Shaping an antibody against a bacterial acyl carrier protein

How does an antibody hold a helix whose surface mixes charged side chains with small nonpolar ones? That is the problem posed by the C-terminal stretch of this bacterial acyl carrier protein. Its glutamates and lysines are costly to take out of water without polar partners, its alanines offer little to grip, and it ends in a bulky tryptophan and a cysteine.

The target sequence: MTITTEALREFIKDNFLFGREPNFSNDESFLDMGLIDSTGVLELVGHLEREYRIKIEDDELVPDNLDSINRIVEFVVSKQAAAWC

The starting antibody Fv: VH: QITLKESGPTLVKPTQTLTLTCSFSGFSFDSNYIVLGWIRQPPGKALEWLALIASLNTKYHTTSLKTRLTISKDTSKNQVVLTMTNMDPVDTATYYCARIEIPEGPPLIPTMIWGQGTTVTVSS VL: ELVLTQPPSVSAAPGQKVTISCSGSSSNLEELGVSWYQQLPGTAPKLLIYDNDQRPSGIPDRFSGSKSGTSATLGITGLQTGDEADYYCGTYDYSTQERVFGGGTELTVL

The two are predicted to dock like this:
């Protein structure tokens, strides 16, 4: 299954925004917004692993990979590309 | 028309550092669904992927060579660069630059475009 | 560690069918997608089959793939002299995060 910005925004809406539509761009930093704490990161990672059938290592739990919609999409796509090669 | 072209030395001595450059054209490296990378093929042996890089600098390196490999990009020059340290005769291979696109919708048909490859010989 | 084993060579006459096998050393292959690549002499490898049996756009239907248990098969019908090449199977092991390729099979068209 290919991750989309739309699917990830829906997950964020339902799990972190209590059903409210995200009012931020796909590049906006989650840390700057205070959107996701350490417990929320674990929920996000579990979702990504189950939905997209990837394994995320502990040393990959960094803002460069997870701190925005676009960062997460690219991270998941990149892990899937490595699998496909 | 998408093209990828590898460049770099064809002969390297053991222990030296190899630097290979992939110059690409025909697309913008700004999509979440495009990954660039390096694959090698030793003479008479199987293909071996080495490293991948994406537009926001997400990087992956094959585990067995992770400490020897560095991958980077220069988007202003449309280039991706692979550096491999401590070269050994067993690293003699043809090195390919590749572009992988994972399309968003079903069917999920990945597209792979390869450069022509460059042969690197590691010998004293 | 997953190993993919291919026969070193196969041959057949023009117009015939040939199959190339790819055997996995572990049952992990049952859950993995197998890809096949063609490498014509002096050229870069080209993707023929992905996810066991899917053809990318532009690959003729005389190339087919299948997987059963720990063994995958590339089939080529209507064999042409232009099909002389090396053929590789490959897969990605999610548990080790490693891409694995077979040793390659040289196809000769006689």

Binder residues are marked HC for heavy chain or LC for light chain, and unmarked residues belong to the target. Numbering is sequential along each chain, not an antibody scheme. All structures and outcomes here are computed predictions, not experimental measurements.

In the starting model, CDR-H2 lies along the helix from N70 to A82, CDR-H1 and CDR-H3 reach the target's N-terminus, and CDR-H3 and CDR-L3 meet at its C-terminus. Each variant is made from the parent sequence, the best design so far, and replaces it only if predicted to bind better.

HC I100V gives about the same predicted affinity as the parent sequence. The isoleucine in CDR-H3 rests against W84 and C85, while valine, one carbon smaller, gives up both and only grazes A81. Those contacts seem to contribute little, and isoleucine stays.

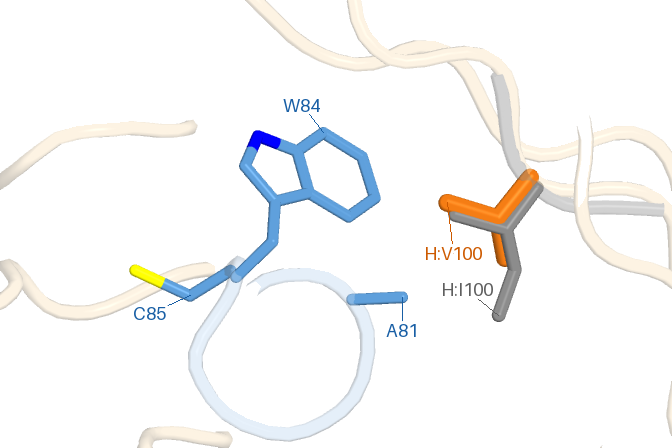
HC I100V, with the old side chain in gray, the new one in orange and target residues A81, W84 and C85 in blue. Dashes in these pictures mark polar contacts in a single prediction; the text follows the consensus of the predictions, so the two can differ.

If you make HC L56N, predicted binding goes down sharply. This CDR-H2 leucine lies across N70, R71 and E74, and its backbone hydrogen-bonds to the latter two. With asparagine, the antibody cannot be placed reliably, so the new contacts are unknown. A polar amide is probably a poor cover for the hydrocarbon stems of these side chains. Leucine is kept.

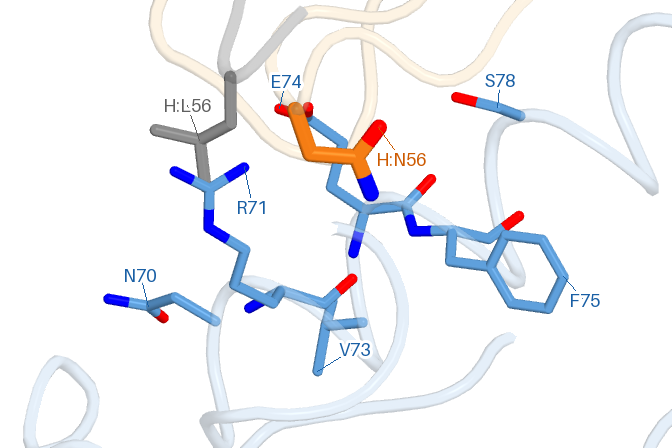
HC L56N laid onto the parent's pose, near target residues including N70, R71 and E74.

The LC Y92F variant is predicted to bind about as well as the parent sequence. Either ring at this CDR-L3 position sits against A82 and A83, which suggests that the tyrosine hydroxyl is dispensable beside these small nonpolar residues. LC R99 loses a hydrogen bond to the A83 backbone at no evident cost. The mutation is not adopted.

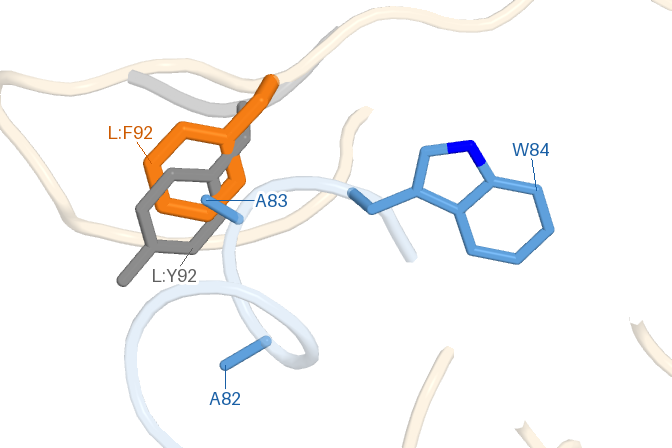
LC Y92F beside target residues A82, A83 and W84.

Where HC N32P and HC N57D are made together, modelled affinity is preserved. Proline in CDR-H1 still touches V73 and E74 but cannot reproduce asparagine's hydrogen bond to N70, which therefore looks optional. HC position 57 only brushes E74 as either residue, perhaps explaining why a negative charge is tolerated there. Both asparagines remain.

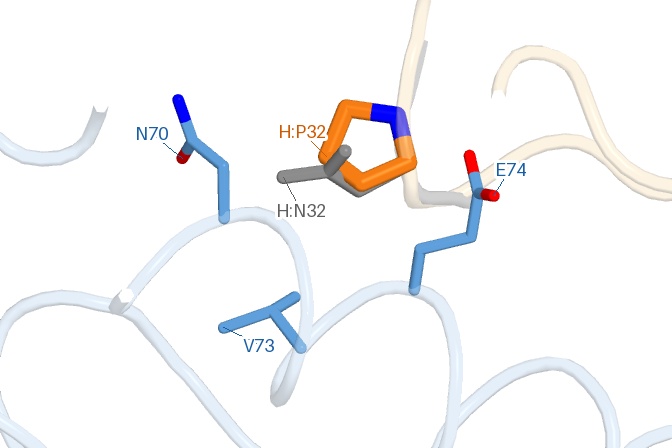
HC N32P with target residues N70, V73 and E74.

Introducing HC S55P is predicted to raise binding. Serine in CDR-H2 hydrogen-bonds to E74 through both backbone and side chain, whereas proline hardly meets it. However, HC T58 gains a backbone hydrogen bond and packing with E74, and HC V35 reaches S78, while HC N32 leaves E74 and HC I100 leaves W84. The loop may be settling more favorably against the helix. This variant becomes the parent sequence.

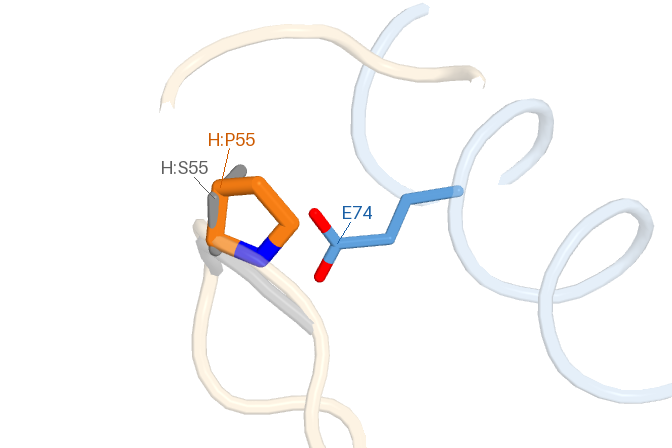
HC S55P next to target residue E74.

After HC A54G and HC P110I, the binder is expected to match the parent sequence in affinity. Glycine removes the CDR-H2 methyl group that leans on E74, and isoleucine in CDR-H3 touches C85 where proline touched W84. HC T58 and HC Y60 lose packing along the helix as other residues gain some. The mutations could each be neutral or could offset one another, and the pair is set aside.

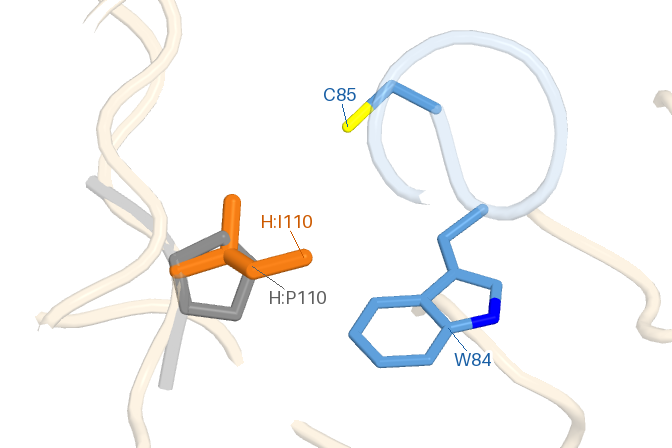
HC P110I with target residues W84 and C85.

HC P55N with LC Y94W gives a loss in predicted affinity. Asparagine restores a backbone hydrogen bond to E74, and tryptophan in CDR-L3 reaches K55, where tyrosine only skimmed R53 and A83. HC V35 loses S78, but overall the contacts do not explain the decline. Neither mutation can be blamed alone, and both are dropped.

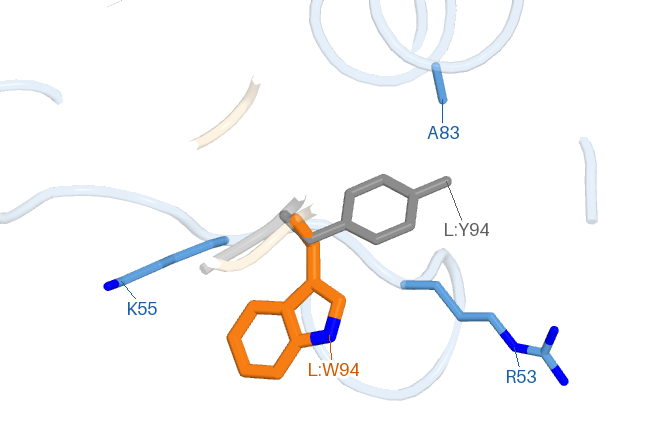
LC Y94W among target residues R53, K55 and A83.

If you make HC A54G by itself, predicted binding goes down. Contact between this position and E74 nearly vanishes, and HC T58 comes away from S78, despite some new packing elsewhere. Glycine probably leaves a gap and loosens the loop, so alanine stays. The result also suggests that HC P110I compensates for it in the earlier pair.

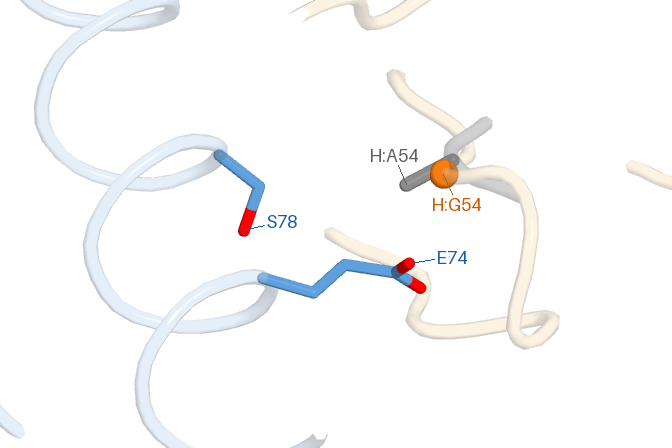
HC A54G beside target residues E74 and S78.

The variant combining HC Y60L and LC R99K is predicted to bind better than the parent sequence. Leucine in CDR-H2 keeps tyrosine's contacts with S78 and K79 but not F75. Lysine in CDR-L3 lies against W84 and C85 as arginine did, but hydrogen-bonds to the backbone of W84 instead of A83 and C85. The contacts offer no clear reason for the gain, and the credit cannot be divided. Both mutations are carried forward.

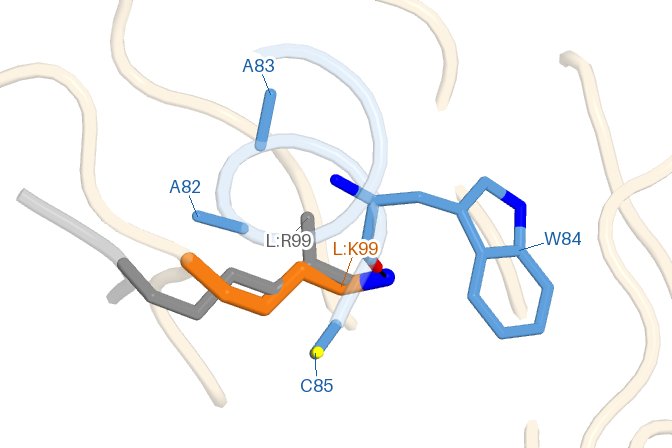
LC R99K with target residues A82, A83, W84 and C85.

Where LC Y94F is made, computed affinity holds steady. Both rings make only glancing contact with R53, so the hydroxyl appears to have little to do here. The parent sequence is unchanged.

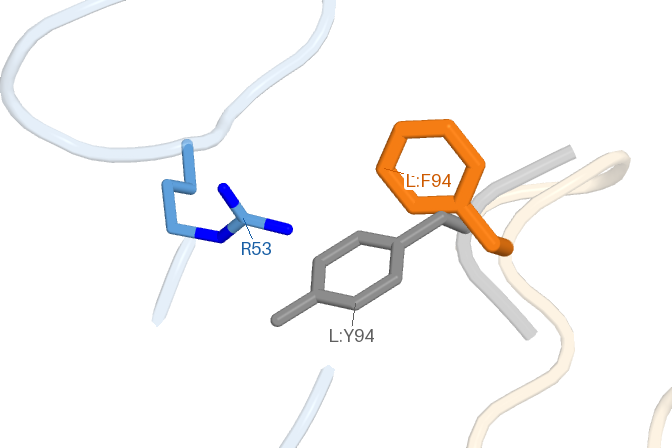
LC Y94F near target residue R53.

Introducing HC N32D and HC L56G is predicted to lower binding greatly. In the parent sequence, the asparagine hydrogen-bonds to N70 and touches V73, while the leucine covers N70 and E74. The variant yields no trustworthy bound structure and is discarded. Losing leucine is the likelier cause, given HC L56N, although aspartate could also be repelled by E74.

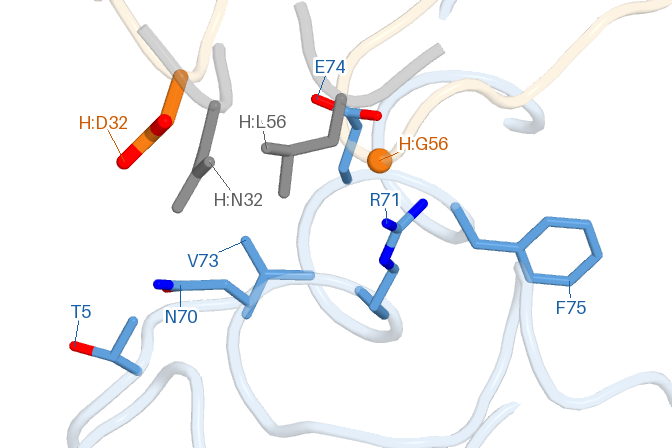
HC N32D and HC L56G laid onto the parent's pose, near target residues including N70, R71, V73 and E74.

After HC Y33H and HC P103V, predicted affinity is level with the parent sequence. Histidine in CDR-H1 loses V73 but keeps tyrosine's contacts with T2 and V77 and its hydrogen bond to the I3 backbone. Valine in CDR-H3 gives up a backbone hydrogen bond to T2, which HC E104 now touches. A smaller polar ring seems adequate in this pairing, but neither mutation is kept.

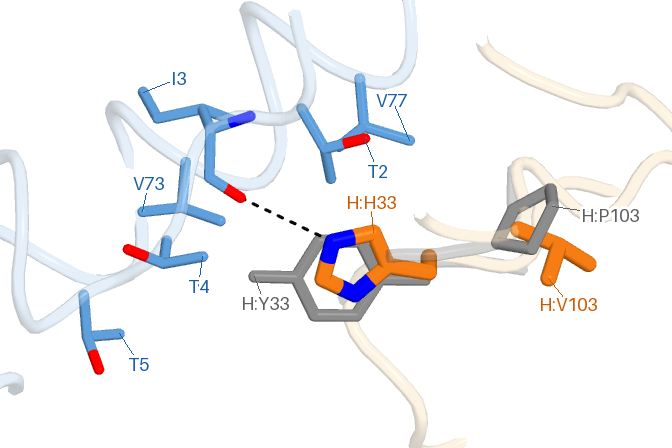
HC Y33H and HC P103V with target residues including T2, I3, V73 and V77.

HC P55A gives parity in predicted affinity. Unlike proline, alanine has a backbone NH, and it regains a backbone hydrogen bond to E74. The proline ring is apparently not essential, and a compact nonpolar residue may be enough. Proline stays in place.

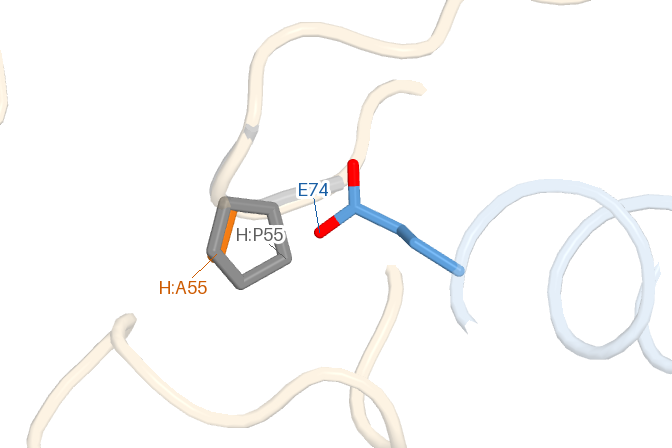
HC P55A next to target residue E74.

If you make HC P110I alone, predicted binding goes up. Proline touches only W84, while isoleucine spans W84 and C85. LC Y50 also closes on W84, LC K99 gains a hydrogen bond to the C85 backbone, and LC Y94 replaces LC Q97 against K55. Fuller enclosure of the hydrophobic tail plausibly outweighs a lost salt bridge between HC K66 and D59. The mutation joins the parent sequence.

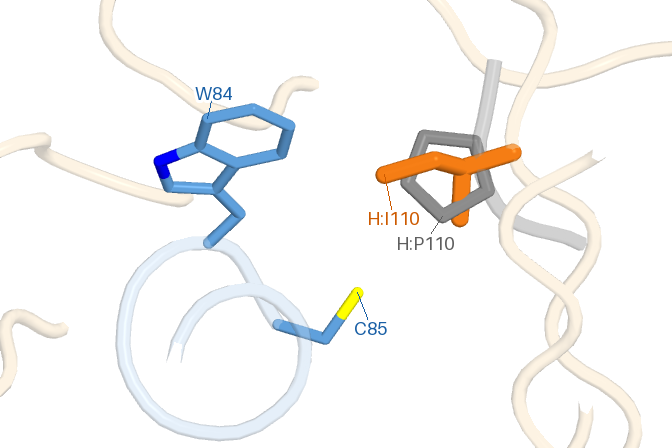
HC P110I beside target residues W84 and C85.

The variant with HC I102V and LC Y94K is predicted to bind worse than the parent sequence. Valine in CDR-H3 holds V77 and A81 but no longer reaches Q80. The new lysine loses tyrosine's contact with K55 and finds no stable partner, possibly because R53 and K55 share its charge. Either change could be responsible, and both are rejected.

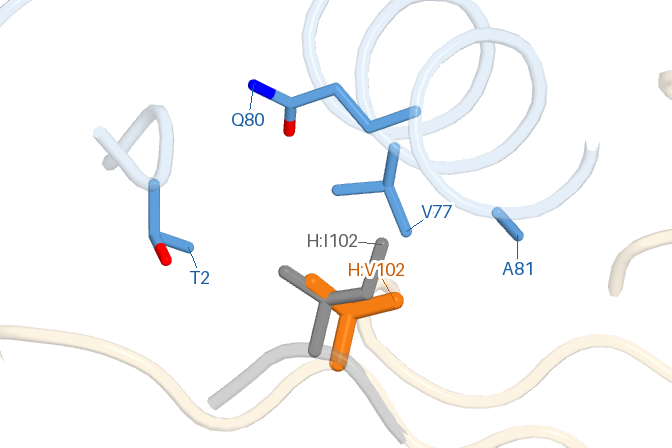
HC I102V with target residues T2, V77, Q80 and A81.

Where HC E104Q is made, modelled affinity is preserved. Glutamate in CDR-H3 rests on T4, and neutral glutamine only skirts T2 and T4. Neither the charge nor that contact seems important, and glutamate remains.

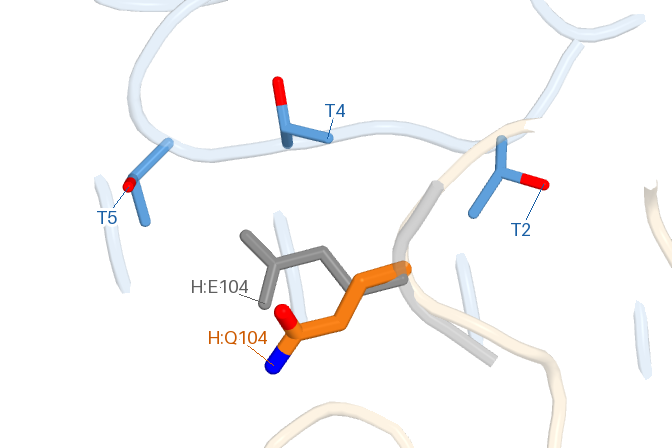
HC E104Q near target residues T2, T4 and T5.

Introducing LC D51G is expected to leave binding intact. The CDR-L2 aspartate forms a salt bridge with R53 and touches W84, and glycine does neither. Other contacts may compensate: HC K66 pairs with D59 again, HC L108 moves onto W84, and LC Y94 hydrogen-bonds to the R53 backbone. Aspartate is retained.

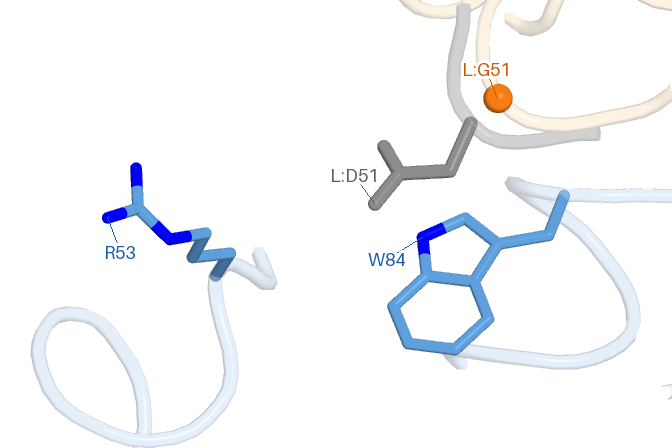
LC D51G with target residues R53 and W84.

After HC I102L, the binder shows about the same predicted affinity as the parent sequence. Leucine meets V77, Q80 and A81 just as isoleucine does, suggesting that the position of the branch matters little when size is conserved. Isoleucine stays.

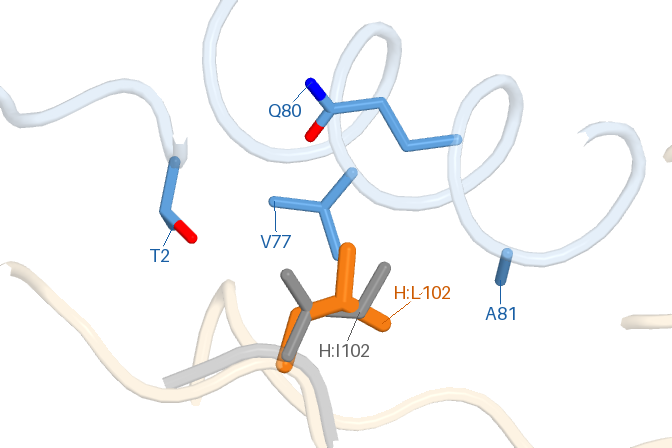
HC I102L among target residues T2, V77, Q80 and A81.

The best design overall carries HC S55P, HC Y60L, HC P110I and LC R99K. It is predicted to bind far better than the starting antibody, and its interface is modelled with confidence.

Its sequence: VH: QITLKESGPTLVKPTQTLTLTCSFSGFSFDSNYIVLGWIRQPPGKALEWLALIAPLNTKLHTTSLKTRLTISKDTSKNQVVLTMTNMDPVDTATYYCARIEIPEGPPLIITMIWGQGTTVTVSS VL: ELVLTQPPSVSAAPGQKVTISCSGSSSNLEELGVSWYQQLPGTAPKLLIYDNDQRPSGIPDRFSGSKSGTSATLGITGLQTGDEADYYCGTYDYSTQEKVFGGGTELTVL

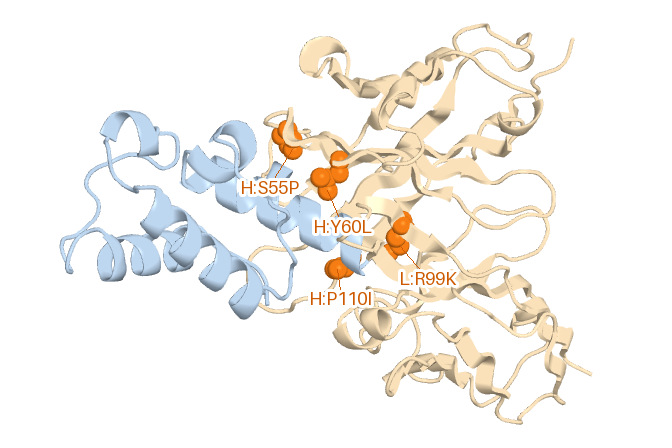
The final complex, with the target in pale blue, the binder in pale orange and the side chains that differ from the start as orange spheres.

So what does this target want from a binder? At the start of its C-terminal helix, the predictions favor nonpolar cover combined with hydrogen bonds to E74. HC L56 is the clearest requirement, supported by the methyl group of HC A54 and the hydrogen bonds of HC T58, with proline or alanine at HC position 55. Farther along, isoleucine or leucine at HC position 102 suits V77, Q80 and A81, and a ring that can hydrogen-bond at HC position 33 links the helix to the target's N-terminus.

At the tail, the predictions favor a branched hydrophobic residue, HC I110, against W84 and C85, and accept either tyrosine or phenylalanine at LC position 92. They also favor LC K99, which hydrogen-bonds to the tail's backbone, when paired with HC L60 over S78 and K79. The charges of HC E104 and LC D51 appear optional. The changes to avoid are glycine at HC position 54, the pairs HC P55N with LC Y94W and HC I102V with LC Y94K, and above all a polar or tiny replacement for HC L56.